# Mutating an antibody Fv against CutA

The target is the divalent-cation tolerance protein CutA from an unclassified Polynucleobacter.

Target sequence: MSKICLLITTFPSAEEAQVFGKLVVGNHLAACIQIQAPCTSIYQWEGVLETTQEYPVHIKTASSNKEALKKFIREHHSYEVPEIVCIDVDDVDTTYAEWVVNQTNKENKK

Starting Fv, numbered sequentially along each chain: VH: QVQLQESGPGLVKPSETLSLTCTVSGGRKYPPYATWIRQPPGKGLEWIGYIFLTELERYNPSLKSRVTISVDTSKSQFSLKLSSVTAADTAVYYCATFRYAAHDASGAFFVWGHGTTVTVSS VL: DIQMTQSPSSVSASVGDRVTITCRASQGISKDLAWYQQKPGKAPKLLIYAASRLESGVPSRFSGSGSGTDFTLTISSLQPEDFATYYCQQGYSSSLTFGQGTKVEIK

Computed backbone of the complex, before any changes:
């Protein structure tokens, strides 16, 4: 069992990502959100091939917060069907993992 | 299914503050863009403003000095206050949700309230 | 502000007619354009988003096209329930704007 996980989602603008990130970190749902450079997304949606620009975000949180964070994203994201991808972290520096866990420990706030 | 319902007084005196509430029910997804739109009698739709996730506020420049939108997530409600009203503010007021499809930055107002008529009259 | 101009302002038509409504943006808005139908005393209803994508439950006789500044809503065969006012709306800028509306009336 890894102590922390990396969650990936995307936003249509850096401004939305920043607002979302402040709420997630401020509510102790995650220790850190890192807003990436914009990417080009190519996909089919309802039979139409689309090309769009999005801002990927990387979110570090305690593994115990994973389901709460996924629920928060589903409920508050501006996309109807947002990307919500979780990666369990196999190997992480002990001091960093402890920091992540401490930042997400809000004593039964959930 | 998310549902929206406007409430508030239907008659407001000139120079007073118009105050409306939108109650959100029926779904597990809270509308990320809490939005107000109005329609004067016999006229078109006018966007008043929105608030994104309680933080990012955007208002129609023509109304900006008189309008505030606020959110109470604990009550699943958001509100509109429009100060110093005149007869020109008589309209049907709608609350609405703006969202995007997955990976598509093109959004729209997918759900609307029923509308509430506000008349400004002495 | 991005101004949205609809044409025509009204159209008289019969059941079965093909109806075309245009919307022009004062600057490029890519495909960030929606169409709404509004019947008297009712809230607007979303028909089309992203210029050409039909909202769930909307009949296939409705279609949208365009990109950039010029957009079209088409009703291929007008039905009695389609007599209404139609609005376009841009979502490209942070200041959202609607077209002035096009009233489709019974001839």
């Amino acid at each position: 069992m890894s102590k922390i996980c990396l969650l990936i989602t995307t936003f249509p603008s850096a401004e939305e990502a920043q607002v979302f990130g402040k709420l997630v970190v401020g509510n102790h749902l995650a220790a850190c959100i890192q807003i990436q450079a914009p990417c080009t997304s190519i996909y089919q949606w309802e039979g139409v091939l689309e090309t769009t620009q999005e801002y990927p975000v990387h979110i570090k949180t305690a593994s115990s917060n994973k389901e709460a964070l996924k629920k928060f994203i589903r409920e508050h994201h501006s996309y109807e069907v947002p990307e919500i991808v979780c990666i369990d972290v196999d190997d992480v520096d002990t001091t960093y993992a402890e920091w992540v866990v401490n930042q997400t420990n809000k004593e039964n706030k959930k | 299914q998310v549902q929206l319902q406007e409430s508030g007084p239907g008659l407001v005196k000139p120079s007073e503050t118009l105050s409306l509430t939108c109650t959100v029910s029926g779904g597990r997804k809270y509308p990320p863009y809490a939005t107000w739109i109005r329609q004067p009698p016999g006229k078109g739709l006018e966007w008043i403003g929105y608030i994104f996730l309680t933080e990012l506020e955007r208002y129609n420049p023509s109304l900006k000095s008189r309008v505030t939108i606020s959110v109470d997530t604990s009550k699943s409600q958001f509100s509109l206050k429009l100060s110093s009203v005149t007869a020109a503010d008589t309209a049907v007021y709608y609350c609405a949700t703006f969202r995007y499809a997955a990976h598509d930055a093109s959004g729209a107002f997918f759900v609307w309230g029923h509308g509430t008529t506000v008349t400004v009259s002495s | 502000d991005i101004q949205m101009t609809q044409s025509p302002s009204s159209v008289s038509a019969s059941v079965g007619d093909r109806v075309t409504i245009t919307c022009r943006a004062s600057q490029g808005i890519s495909k960030d354009l929606a169409w709404y139908q509004q019947k008297p005393g009712k809230a607007p209803k979303l028909l089309i988003y992203a210029a050409s994508r039909l909202e769930s439950g909307v009949p296939s006789r409705f279609s949208g096209s365009g990109s950039g500044t010029d957009f079209t809503l088409t009703i291929s065969s007008l039905q009695p329930e389609d007599f209404a006012t139609y609005y376009c709306q841009q979502g490209y800028s942070s200041s959202l704007t609607f077209g002035q509306g096009t009233k489709v009336e019974i001839k």

All structures and outcomes here are computed predictions, not measurements.

## Trial 1: heavy-chain A101V/H103K

Q: What is the net effect on binding?

A: A predicted loss, so the starting Fv remains the working design. Heavy-chain H103 hydrogen-bonds to target Y43, T52 and E54, while A101 only grazes CutA. The mutant cannot be placed reliably, leaving the cause unclear.

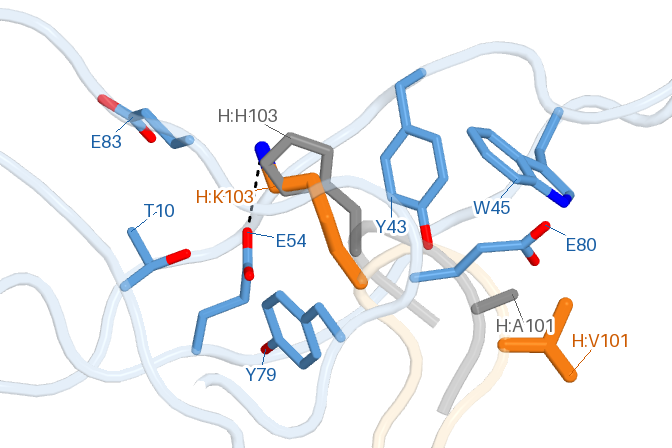
Heavy-chain A101V/H103K near target Y43, E54 and E80, with old side chains gray, new ones orange and target residues blue. Dashes in these pictures mark polar contacts in a single prediction; some don't hold up in repeat predictions, and the text doesn't count them.

## Trial 2: heavy-chain H103K/D104N

Q: Does this variant outperform the working design?

A: Yes, in prediction, and both mutations carry forward. Heavy-chain K103 trades histidine's hydrogen bonds for a salt bridge with target E54. D104N removes a negative charge beside target E50 and adds hydrogen bonds to Y43, T52 and E54. Both plausibly suit this acidic patch.

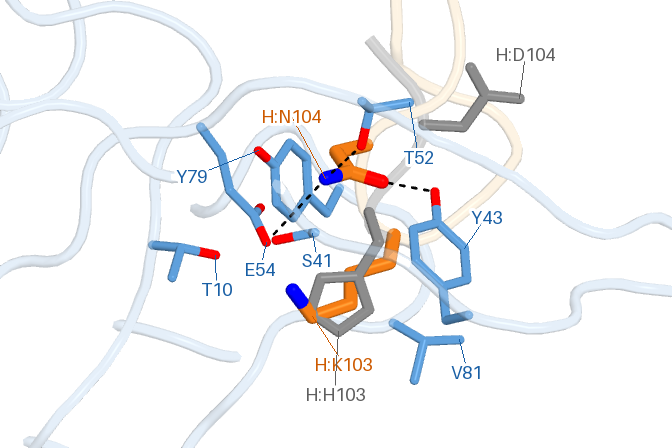
Heavy-chain H103K/D104N near target Y43, T52 and E54.

## Trial 3: heavy-chain Y33R, light-chain R53K

Q: Would you expect these mutations to destabilise the complex?

A: Yes, destabilisation is predicted. Heavy-chain R33 replaces tyrosine's packing and hydrogen bond at target E16 with a salt bridge. Light-chain K53 keeps the bridge to target E50 but loses W45, E46 and V48. Charge alone seems insufficient.

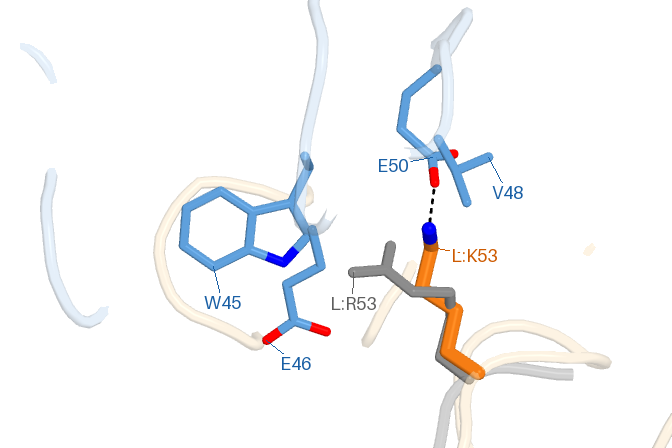
Light-chain R53K near target W45, E46 and E50.

## Trial 4: heavy-chain L53R/A105V

Q: Does this pair strengthen, weaken or preserve binding?

A: It greatly weakens predicted binding, and no dependable complex emerges. Heavy-chain L53 rests against target V19, F20, L23 and H76, a largely hydrophobic patch that probably disfavors arginine. A105V, beside target Y43, may also contribute.

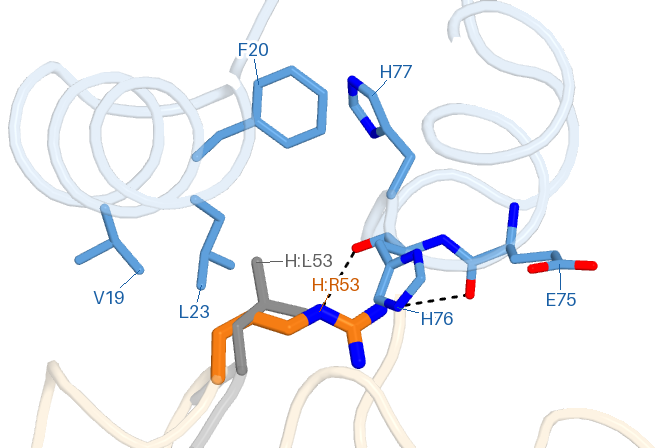
Heavy-chain L53R near target V19, F20 and L23.

## Trial 5: heavy-chain F52Y/A102R/K103H, light-chain R53H

Q: Would this variant lose its grip?

A: No, its modelled grip is about the same, and the working design stays. Heavy-chain Y52 adds a hydrogen bond to target E16 and R102 a salt bridge to target E46, but H103 loses the E54 bridge. Light-chain H53 exchanges salt bridges to target E46 and E50 for hydrogen bonds. Gains and losses may cancel.

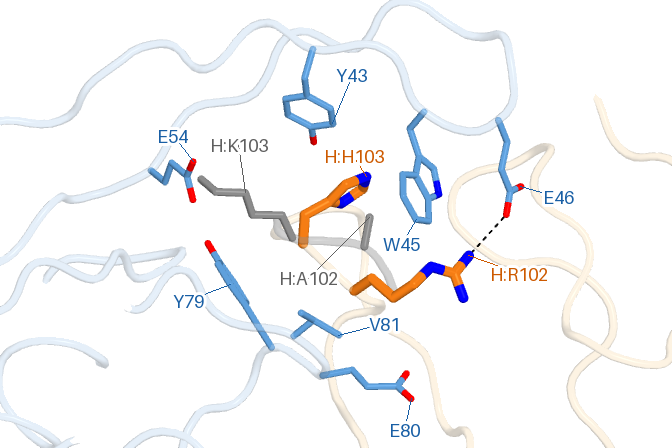
Heavy-chain A102R/K103H near target W45, E46 and E54.

## Trial 6: heavy-chain K29V/Y100S

Q: Is the binder likely to become stickier?

A: No, it is predicted to be less sticky. Heavy-chain V29 loses lysine's hydrogen bonds to the target backbone at H77 and Y79. Y100 lies against target P12, S78 and Y79 and pairs with the target backbone, whereas serine, probably too small, hardly reaches.

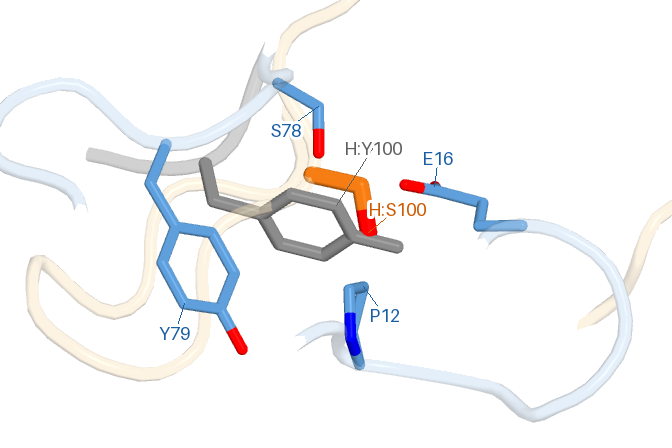
Heavy-chain Y100S near target P12, S78 and Y79.

## Trial 7: heavy-chain K29G/L56Q/R58A

Q: How does binding change overall?

A: The prediction is a net loss. Heavy-chain G29 gives up the bonds to target H77 and Y79, Q56 loses packing against target E15, and A58 loses the salt bridge there. New hydrogen bonds elsewhere apparently fail to compensate.

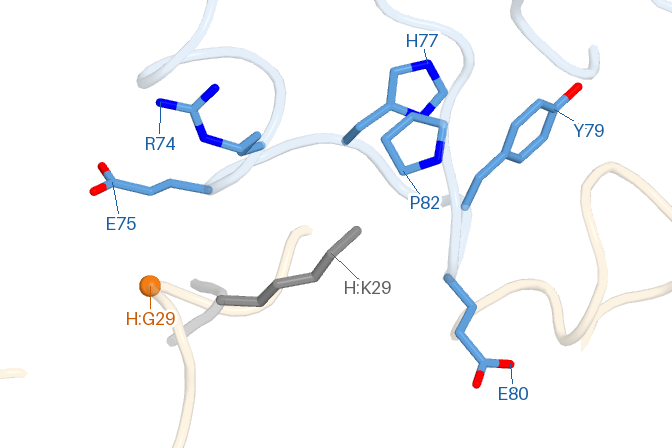
Heavy-chain K29G near target H77 and Y79.

## Trial 8: heavy-chain Y33A/L56I

Q: Does this pair beat the working design?

A: No, its computed binding is far worse, with no trustworthy placement. Alanine cannot reproduce heavy-chain Y33's hydrogen bond and ring packing at target E16. Isoleucine's different branching might also disturb the fit against target E15 and V19.

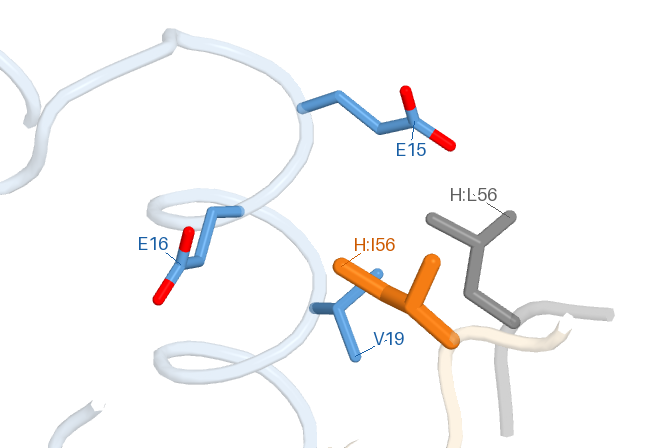
Heavy-chain L56I near target E15 and V19.

## Trial 9: heavy-chain Y30H/A102L

Q: Should the complex become less stable?

A: Yes, as modelled. Heavy-chain H30 still touches target H76 but loses a backbone hydrogen bond to E75. L102, like alanine, meets only target W45, so its bulk seems to add little. Heavy-chain E55 and L56 also lose some packing.

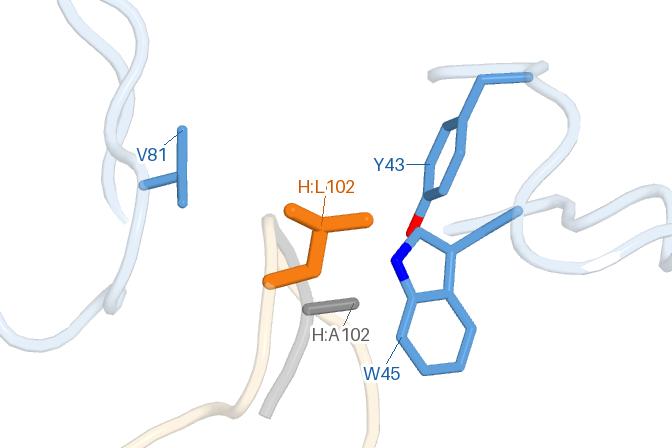
Heavy-chain A102L near target Y43, W45 and V81.

## Trial 10: heavy-chain Y33H/L53M/N104M

Q: What is your best estimate: stronger, weaker or preserved binding?

A: Weaker, by this prediction. Heavy-chain H33 keeps the hydrogen bond to target E16 without the packing, and M53 exchanges target V19 for F72. M104 loses asparagine's hydrogen bonds to target Y43, T52 and E54, suggesting a poor match for this polar site.

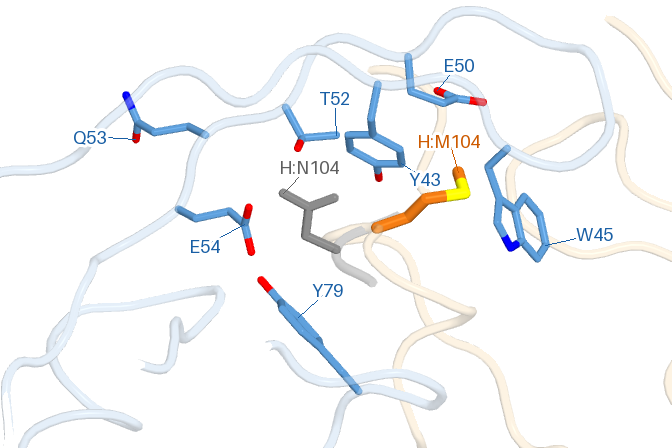
Heavy-chain N104M near target Y43, T52 and E54.

## Trial 11: heavy-chain Y30H/F52V

Q: Would the binder's hold loosen?

A: Yes, it is expected to. Heavy-chain H30 again loses the backbone bond to target E75. F52 covers target E16 and V19, but the smaller valine merely brushes V19. Heavy-chain N104 also loses hydrogen bonds.

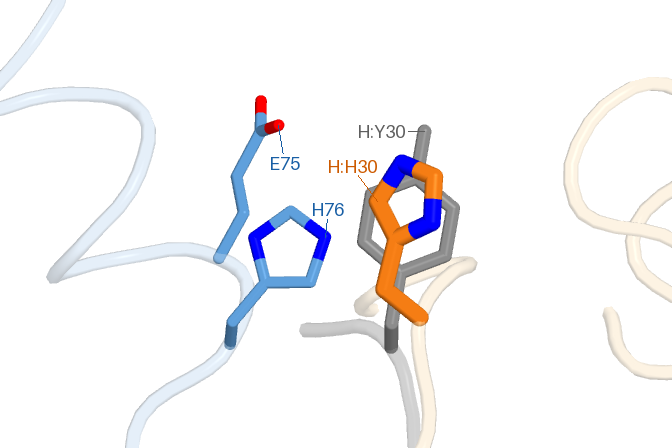
Heavy-chain Y30H near target E75 and H76.

## Trial 12: heavy-chain Y30R/Y33T/Y100F, light-chain Y49M

Q: What is the net result of replacing these tyrosines?

A: A large predicted loss. Heavy-chain Y30, Y33 and Y100 lie against target H76, E16 and Y79 respectively, while light-chain Y49 skims target W45. Without a credible mutant structure, the cause remains unresolved.

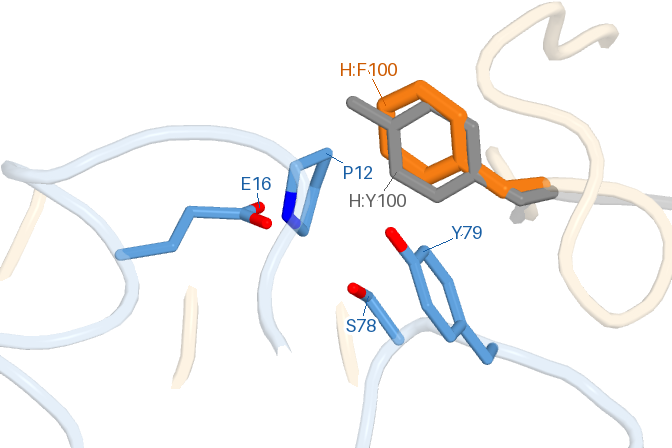
Heavy-chain Y100F near target P12, S78 and Y79.

## Trial 13: heavy-chain Y33L/F52L/R99Q/Y100F

Q: Is it fair to say this variant outperforms the working design?

A: No, its predicted binding falls far short, and its placement is uncertain. The leucines remove rings beside target E16, glutamine cannot salt-bridge target E80, and phenylalanine lacks heavy-chain Y100's hydroxyl. Any of these could matter.

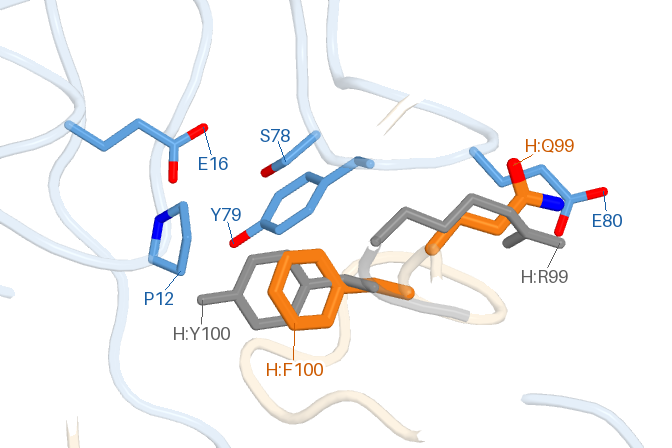
Heavy-chain R99Q/Y100F near target S78, Y79 and E80.

## Trial 14: heavy-chain R99K/A102F, light-chain K31R/D32Y

Q: Would you expect a destabilised complex?

A: No, stabilisation is predicted, and all these mutations carry forward. Heavy-chain K99 preserves the salt bridge to target E80. F102 reaches beyond target W45 to Y43 and V81, suggesting that a ring suits this aromatic patch. Light-chain positions 31 and 32 previously lack stable contacts; now R31 touches target V48 and salt-bridges E50, while Y32 removes a negative charge nearby.

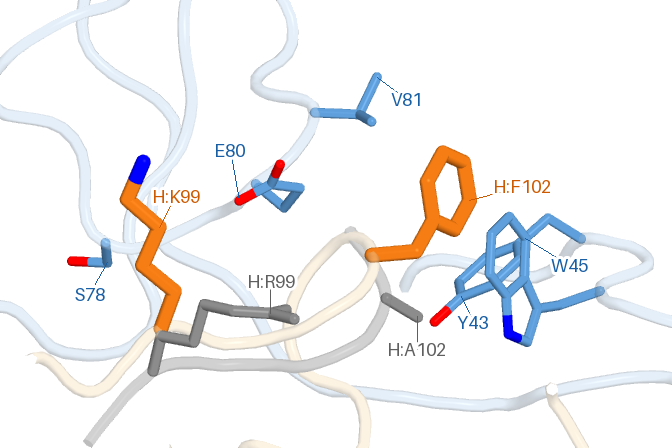
Heavy-chain R99K/A102F near target Y43, W45, E80 and V81.

## Trial 15: heavy-chain E55T/A101V, light-chain S94Y

Q: Is binding strengthened, weakened or preserved?

A: Strengthened, by this prediction, and the mutations are kept. Heavy-chain V101 forms backbone hydrogen bonds with target E80 and V81, which alanine only grazes; valine may favor an extended backbone. Heavy-chain T55 loses a salt bridge to target K22, while heavy-chain R58 gains bonds to target S13 and E16. Light-chain position 94 makes no lasting contact either way.

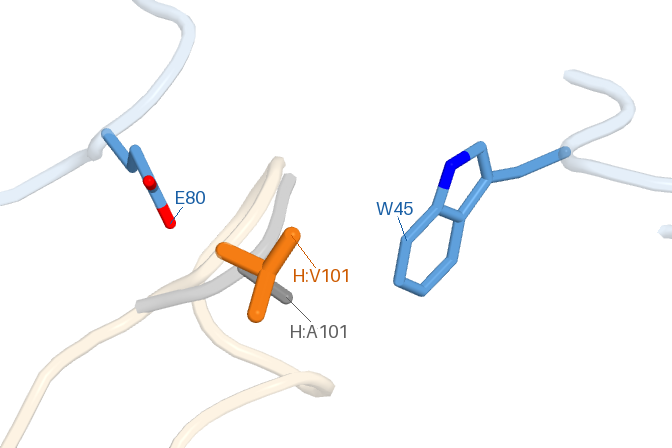
Heavy-chain A101V near target W45 and E80.

## The final design

Trial 15 gives the best design, with predicted binding far better than the start, although its modelled interface is only moderately certain. It carries heavy-chain E55T/R99K/A101V/A102F/H103K/D104N and light-chain K31R/D32Y/S94Y.

Final sequence: VH: QVQLQESGPGLVKPSETLSLTCTVSGGRKYPPYATWIRQPPGKGLEWIGYIFLTTLERYNPSLKSRVTISVDTSKSQFSLKLSSVTAADTAVYYCATFKYVFKNASGAFFVWGHGTTVTVSS VL: DIQMTQSPSSVSASVGDRVTITCRASQGISRYLAWYQQKPGKAPKLLIYAASRLESGVPSRFSGSGSGTDFTLTISSLQPEDFATYYCQQGYSYSLTFGQGTKVEIK

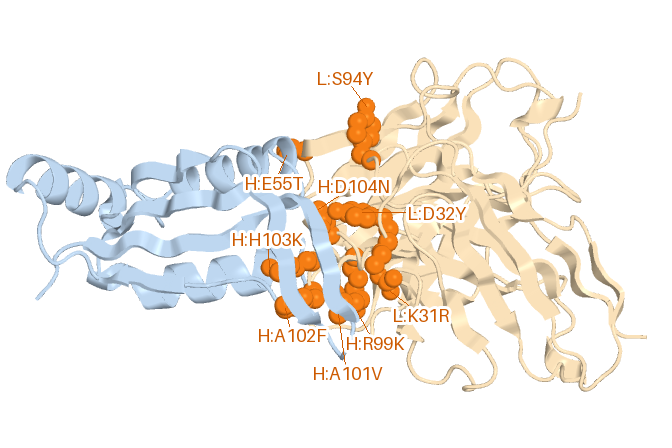
The final complex, with CutA pale blue, the binder pale orange and mutated side chains as orange spheres.

## What CutA wants from a binder

Every trial combines mutations, so individual preferences are inferred. Context matters: heavy-chain A101V/H103K initially lowers predicted binding, yet both appear in the final design.

The predictions favor positive side chains facing the target's glutamates: heavy-chain R58 at E15 and E16, K99 at E80 and K103 at E54, plus light-chain R31 at E50 and R53 at E46.

On the heavy chain, they also favor aromatic Y33 and F52 against target E16, Y100 against target P12 and Y79, and F102 against target Y43 and W45. Hydrophobic L53 suits the patch around target F20, V101 pairs with the target backbone, and neutral, polar N104 fits beside target T52.

They disfavor combinations that shrink those rings, put charge at heavy-chain 53, place aspartate or methionine at heavy-chain 104, or remove heavy-chain K29's hydrogen bonds.